The target is the Holliday junction branch migration complex subunit RuvA from Oceanobacillus.

Target sequence: MIAYINGKLSSIKENAVIVDVHGIGYEIICPNPYIFEPQMNQQVQIHTYHHVREDAQILFGFRNTDEKYLFTKLISVSGIGPKGALAILAGVNIHGFIAAVENEDEKFLTTFPGVGKKTARQIILDLKGKLVNDFAIGSTAEESEEVSSTQERQIVSEALDALKSLGFTPNELKKITPQLKSDSTLKNTDEVIRKAFSLLAK

Starting minibinder: GGRFLRRFLRFAKNFGGSNFEDLLIAFFKFFLRFRRAAKRKKKKDEEDEEEEEEFRRAFKSFRKRFKAYIRSQ

Here is the predicted structure of the unmutated complex.
Amino acid sequence: MIAYINGKLSSIKENAVIVDVHGIGYEIICPNPYIFEPQMNQQVQIHTYHHVREDAQILFGFRNTDEKYLFTKLISVSGIGPKGALAILAGVNIHGFIAAVENEDEKFLTTFPGVGKKTARQIILDLKGKLVNDFAIGSTAEESEEVSSTQERQIVSEALDALKSLGFTPNELKKITPQLKSDSTLKNTDEVIRKAFSLLAK
Amino acid sequence: GGRFLRRFLRFAKNFGGSNFEDLLIAFFKFFLRFRRAAKRKKKKDEEDEEEEEEFRRAFKSFRKRFKAYIRSQ
Repeated sequence: MIAYINGKLSSIKENAVIVDVHGIGYEIICPNPYIFEPQMNQQVQIHTYHHVREDAQILFGFRNTDEKYLFTKLISVSGIGPKGALAILAGVNIHGFIAAVENEDEKFLTTFPGVGKKTARQIILDLKGKLVNDFAIGSTAEESEEVSSTQERQIVSEALDALKSLGFTPNELKKITPQLKSDSTLKNTDEVIRKAFSLLAK
Repeated sequence: GGRFLRRFLRFAKNFGGSNFEDLLIAFFKFFLRFRRAAKRKKKKDEEDEEEEEEFRRAFKSFRKRFKAYIRSQ
């Protein structure tokens, strides 16, 4: 059972990475191989799930043990194979997924490829109550209700400062700042962020 | 950090791009939450600096894909 691969990241493919271990290139299929781009040609440790069948051996790779664990739980659900589990892991953070399962949010779960109403209910049936203790981080849907918008101007100011930290130039931000500050219809963080990126996309 | 960018790139490949904005928003919301938590600390530590750099690295790859998506519209 291969638990991880530790070696030089030699290549990033559309669905996989290649890790060179003393002259042997291991192909490791990842939910999002591009997260490893900053480590190109450097030493990496990728946590693996070694999927062995009579006609195939496949390494699936994850950044950490939490992603690997969630992958193993997802493939245990009737109607979800490795392909479907990778799609889920690529599309949501672990805490958002746990919250959706605990709140029985079928609508959110059906947004994933290959997950219909029956599969979404099976995910909830099999996993509700089983993931919370393993991922004990306090970002649940119930806790998100406690986030109050006390100052709309602070949301806009924080968003602009965060954009600057992500590498947007003062000139780029100068073009959108007046429109964000003057728009009184922006009442929450989601609306501010949507407006900001819509303006930046021009 | 990189979990959002992973999700965004995977969905973009599978769905043709309409989900880009939703994933981008989720990524940025998590970044804002991180910055608020780090701002509350009296002293910013090396873990905070490394995690913020991870957000920047993840976003750089996303920004390239986002520009390509917009040009394809």

All structures and binding outcomes here are computed, and none is measured.

## Mutant 1

I25V/E53R leaves predicted binding about the same. On the binder's second helix, Val25 is one carbon smaller than isoleucine but still rests against target Ile193 and Arg194, despite a shift in pose. Binder position 53 has no steady contact with either charge. The starting sequence remains the working design.

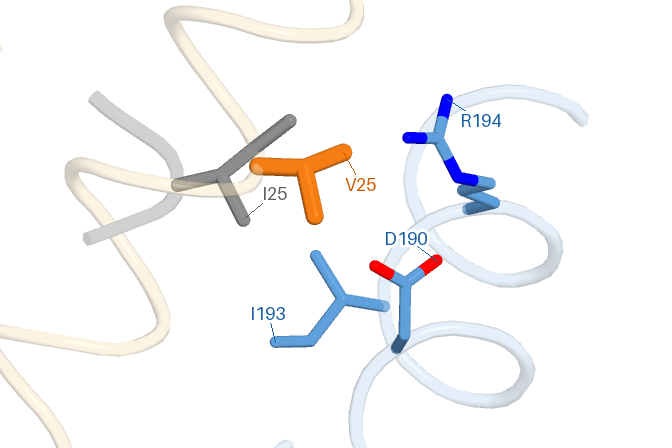
I25V beside target Asp190, Ile193 and Arg194, with the old side chain in gray, the new one in orange and target residues in blue. Here and below, any dashes link polar atoms that lie close in one sampled model; the discussion ignores those that don't recur across predictions.

## Mutant 2

With R7M/F55W/F59T/I70M, predicted affinity falls sharply, and the model cannot place the binder reliably. In the working design, Phe59 on the third helix lies against target Leu166, Phe168 and Phe197, while binder Ile70 meets target Ala201. A small, polar threonine probably covers that hydrophobic patch poorly, though the other replacements may share the blame.

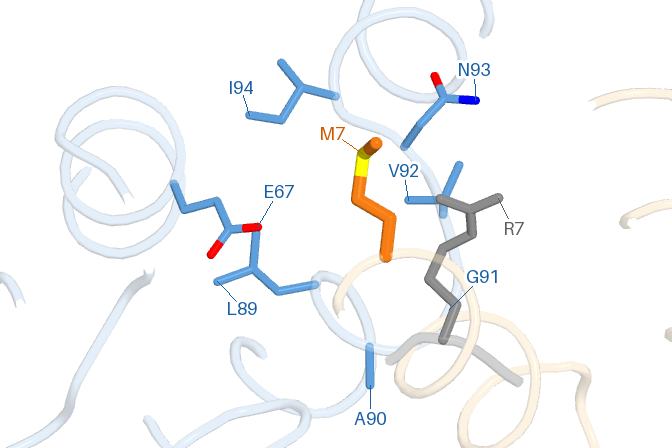
R7M, laid onto the working design's pose, near target Glu67 and the stretch from Leu89 to Ile94.

## Mutant 3

D22S/F30Y/R36F/R56E is computed to be highly unfavorable, and no dependable pose emerges. The replacements remove the charges behind two salt bridges, binder Asp22 to target Arg194 and binder Arg36 to target Glu158. Binder Arg56, which hydrogen-bonds to target Ser165, goes too. Losing so many polar partners at once is a plausible cause.

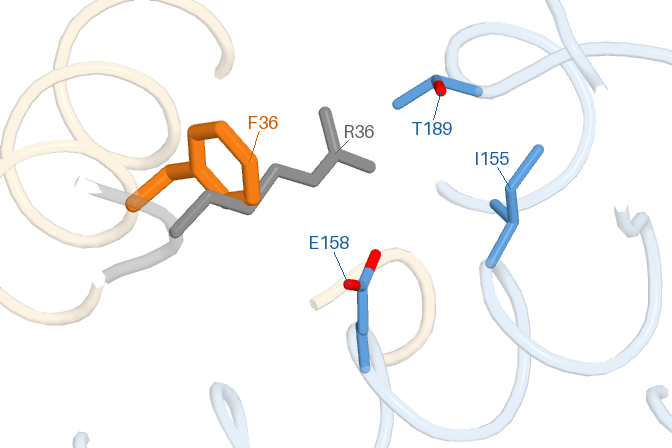
R36F, superimposed on the earlier pose, with target Ile155, Glu158 and Thr189.

## Mutant 4

R6E/L9H makes no real difference to predicted affinity and is not kept. Both positions sit on the binder's first helix, and neither holds a steady target contact before or after, which may explain the tolerance. The pose moves and binder Phe30 picks up target Val92, without evident benefit.

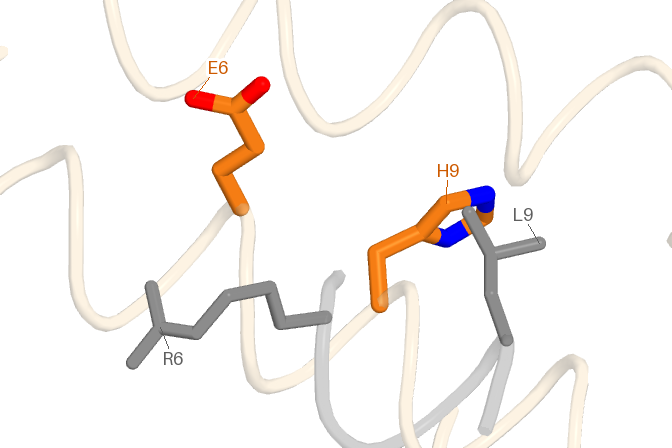
R6E/L9H, with no target residue close enough to be drawn.

## Mutant 5

G2M/K13H/F28D/K29Y is far less likely to bind, by the model, which finds no convincing placement for it. Binder Phe28, on the second helix, had nestled among target Ala159, Ala162, Leu163, Leu166, Ile193 and Phe197. Burying a charged aspartate there is probably costly. Tyrosine also cannot reproduce binder Lys29's salt bridge to target Asp190, so there is more than one suspect.

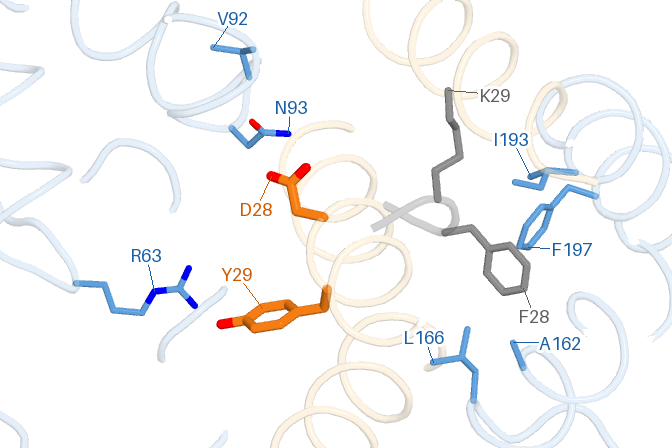
F28D/K29Y on the earlier pose, with target residues including Ala162, Leu166, Ile193 and Phe197.

## Mutant 6

For N14R/F28A/R35Q/R56A, predicted binding is much weaker, and the pose is again uncertain. Alanine at binder position 28 would leave most of the ring's space empty. The binder also gives up Arg35, which pairs with target Asp161, and Arg56, which joins it in hydrogen-bonding to target Ser165. The hydrophobic and polar losses cannot be separated here.

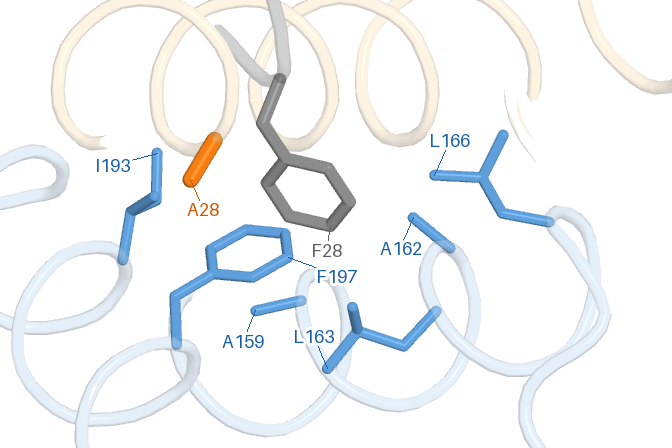
F28A on the earlier pose, among target Ala159, Ala162, Leu163, Leu166, Ile193 and Phe197.

## Mutant 7

D22A/R36D/E52G/F55L brings a steep fall in predicted affinity, with no trustworthy complex to inspect. Aspartate at binder position 36 would face target Glu158, turning an attraction into a likely repulsion, and binder Ala22 cannot pair with target Arg194. Mutant 3 disrupts the same two salt bridges, which suggests they matter, although neither mutant isolates them.

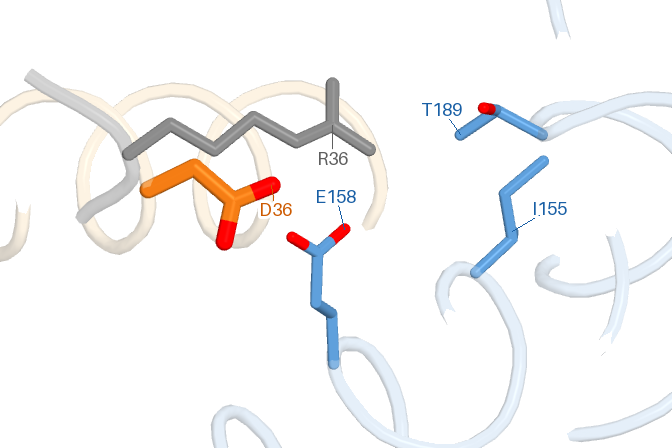
R36D, placed on the earlier pose, near target Ile155, Glu158 and Thr189.

## Mutant 8

With I25V/K44M/E46R/E49A, predicted affinity rises, and this becomes the working design. The pose shifts, but the contacts do not explain the gain. Binder Val25 keeps target Ile193 and Arg194, as in mutant 1, and the other three positions have no steady partner before or after. An indirect effect through the binder's charge or shape is possible.

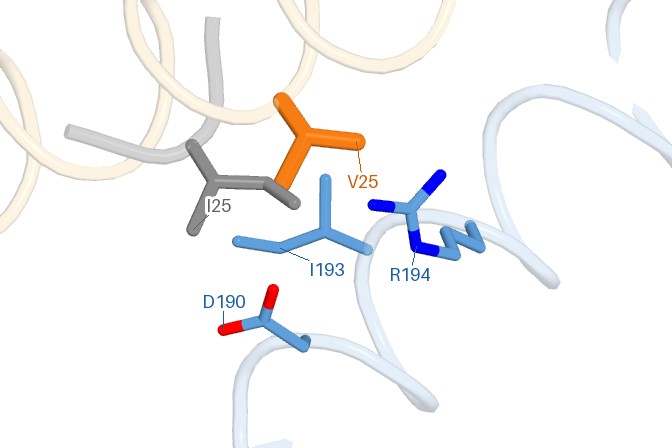
I25V in the new pose, alongside target Asp190, Ile193 and Arg194.

## Mutant 9

Under D22F/F59W/R63E/F66P, the modelled interface deteriorates badly. Binder Trp59 keeps target Leu166 but loses Phe168 and Phe197. Reversing the charge at binder position 63 ends its salt bridge to target Glu172, and binder Phe22 only grazes target Arg194. Binder Pro66 abandons target Phe197 and Ala201, and since proline cannot donate a backbone hydrogen bond, it may also distort the third helix.

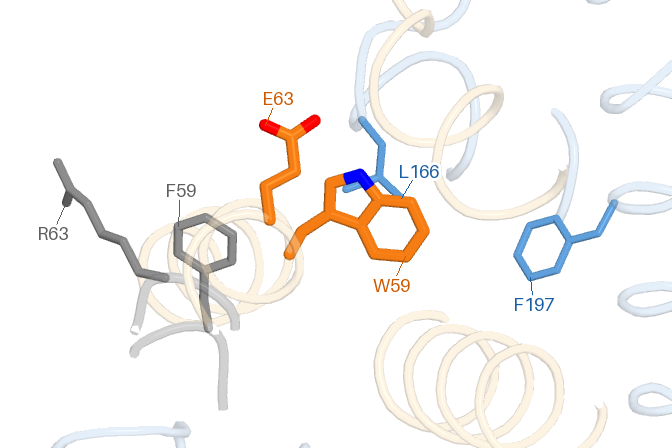
F59W/R63E with target Leu166 and Phe197.

## Mutant 10

F28V/F55M is computed to be unfavorable. Binder Val28 still reaches target Leu163, Ile193 and Phe197, but no longer Ala159, Ala162 or Leu166. Binder position 55 just brushes target Leu166 either way. As the pose adjusts, binder Leu32 gains target Ala162, while binder Glu21 loses a salt bridge to target Arg194. Thinner packing may contribute in this setting, but Met55 could matter too.

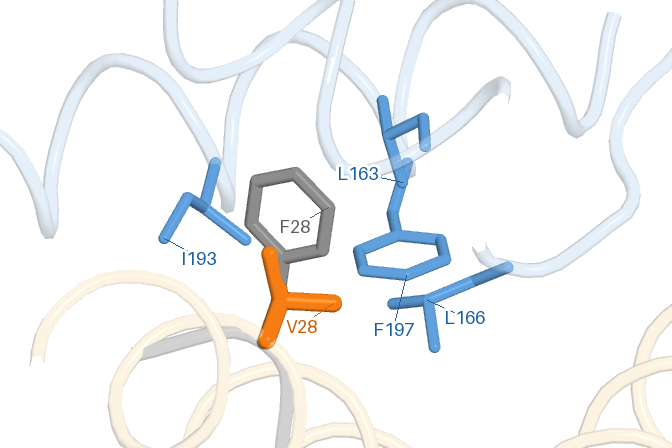
F28V facing target Leu163, Leu166, Ile193 and Phe197.

## Mutant 11

E52F/F66W makes predicted binding stronger, and both third-helix replacements are carried forward. Where binder Phe66 met target Phe197 and Ala201, the larger tryptophan also reaches Phe168 and Leu200. Binder Phe52 lies against target Ser165 in place of glutamate's hydrogen bond, and binder Arg56 loses its hydrogen bonds to that serine. Broader nonpolar coverage seems to outweigh these losses, though neither replacement is tested alone.

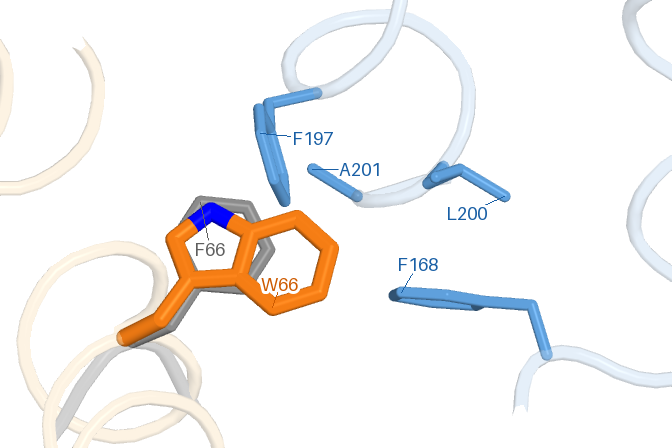
F66W with target Phe168, Phe197, Leu200 and Ala201.

## Mutant 12

F28V/L32I/A38V/K43Y is more likely to bind, by the model, and takes over as the working design. Binder Val28 again covers only target Leu163, Ile193 and Phe197, but neighbors take up some of the vacated surface. Binder Ile32 adds target Ala162 to its contact with Glu158, and binder Phe27 gains target Leu166. Binder Val38 has no steady contact, and Tyr43 skims target Gly91.

F28V also appears in mutant 10, so its company evidently matters. Repacking may help, but position 32 reaches target Ala162 there as well, so that contact alone cannot explain the difference.

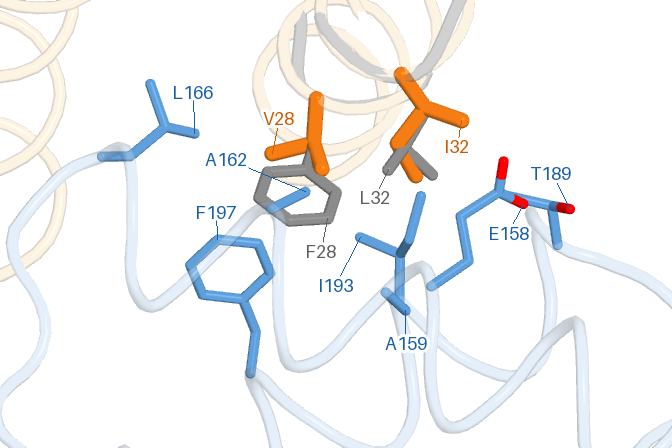
F28V/L32I among target residues including Glu158, Ala162, Leu166, Ile193 and Phe197.

## Mutant 13

After F31Y/R35H/K42I/F52L, predicted affinity drops a long way. In the working design, Arg35 now forms a salt bridge with target Glu37 and leans on Asp161 and Ala162, while binder Phe52 meets target Glu37 and Ser165. Neither histidine nor leucine holds a steady contact, perhaps for lack of reach. Binder Tyr31 keeps its packing and adds a hydrogen bond to target Ser165, apparently too little to compensate.

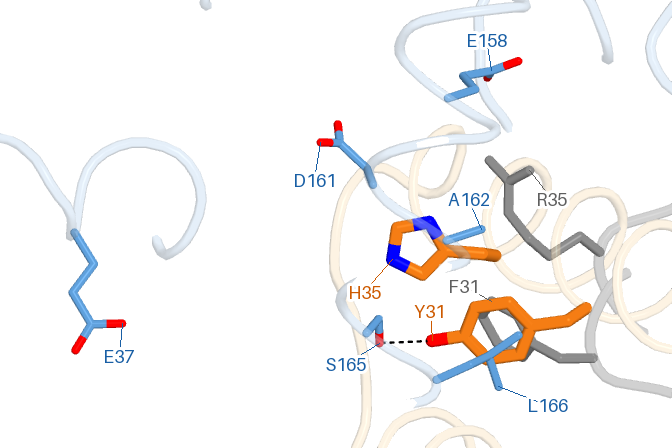
F31Y/R35H with target Glu37, Glu158, Asp161, Ala162, Ser165 and Leu166.

## Mutant 14

E21M/D22N/K42G/Y43H is computed to be roughly neutral, so the working design stands. Binder Asn22 swaps the salt bridge to target Arg194 for a hydrogen bond, binder Met21 settles against target Phe197, and binder Arg56 pairs with target Glu37. The two loop replacements make only glancing contact with target Asn32. Gains and losses may simply cancel.

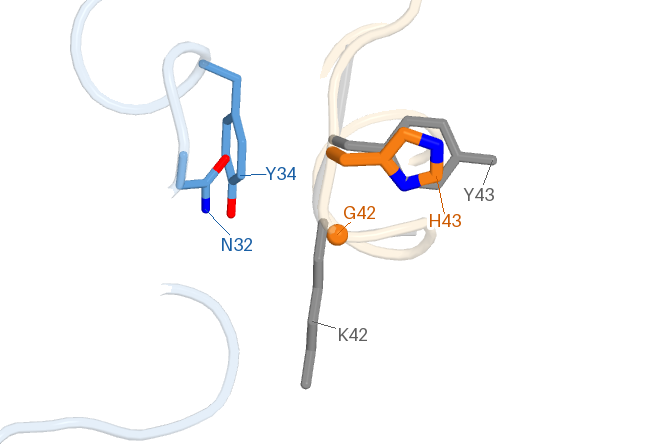
K42G/Y43H near target Asn32 and Tyr34.

## Mutant 15

L24I/V28I/R36N/Y43T weakens predicted binding. Binder Asn36 offers target Glu158 a hydrogen bond where arginine supplied both packing and a salt bridge. Binder Ile24 keeps target Phe197, but Ile28, although larger than valine, loses target Leu163. In the shifted pose, binder Trp66 also slips off target Phe168. The lost charge pair and the looser fit could each contribute.

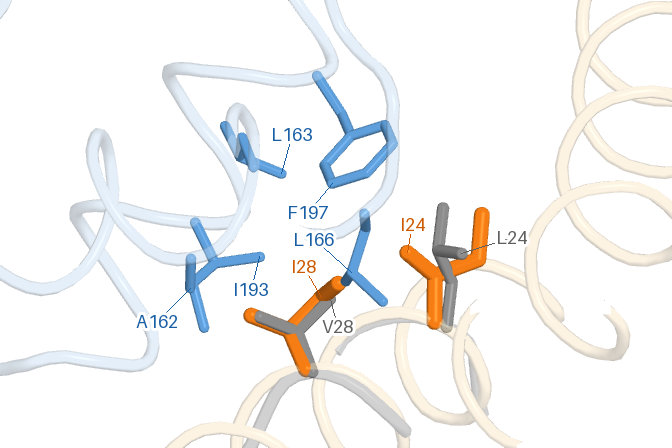
L24I/V28I beside target Ala162, Leu163, Leu166, Ile193 and Phe197.

## Mutant 16

With R35K/F55Y, the modelled interface deteriorates, and the pair is set aside. Binder Lys35 forms a salt bridge with target Asp161 and a hydrogen bond with Ser165, but gives up arginine's bridge to Glu37 and its packing against Asp161 and Ala162. Positive charge alone may not substitute for arginine's broad, flat tip. Binder Tyr55 still hardly meets target Leu166, though an effect from it cannot be excluded.

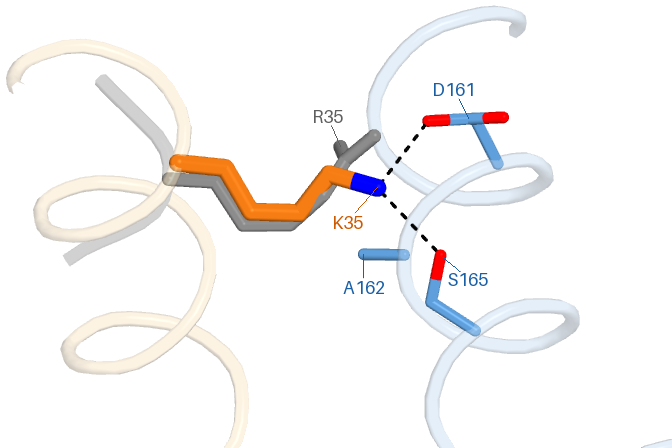
R35K with target Asp161, Ala162 and Ser165.

## The resulting design

The best design overall is mutant 12, whose predicted binding is far stronger than the starting sequence's and whose interface is modelled with confidence. It carries I25V/F28V/L32I/A38V/K43Y/K44M/E46R/E49A/E52F/F66W.

Final sequence: GGRFLRRFLRFAKNFGGSNFEDLLVAFVKFFIRFRRAVKRKKYMDREDAEEFEEFRRAFKSFRKRWKAYIRSQ

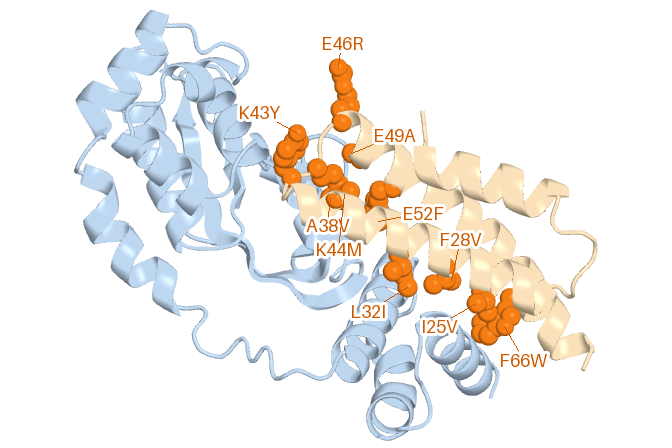
The whole final complex, with the target in pale blue, the binder in pale orange and side chains that differ from the start as orange spheres.

## What RuvA wants from a binder

The predictions favor a hydrophobic face, built from the binder's second and third helices, over target Ala162, Leu163, Leu166, Phe168, Ile193 and Phe197. The second helix supplies aliphatic Leu24, Val25, Val28 and Ile32 alongside Phe27 and Phe31. The third supplies the large rings of Phe59 and Trp66, the latter extending to target Leu200 and Ala201, while binder Phe52 covers target Ser165.

Around that face, the model prefers complementary charges. Binder Arg35, Arg36, Lys29 and Arg63 pair with target Glu37, Glu158, Asp190 and Glu172, respectively. Binder Asp22 pairs with target Arg194, although asparagine is tolerated in one combination.

Predicted binding is weaker in mutants that put aspartate or alanine at binder position 28, replace Phe59, remove arginine from 35 or 36, reverse the charge at 63 or put proline in the third helix. Every mutant that changes binder Phe55 also fares worse, despite its slight contact with the target. All these replacements come in groups, so each warning is an inference, and Val28 shows that the same side chain can appear in both favored and disfavored designs.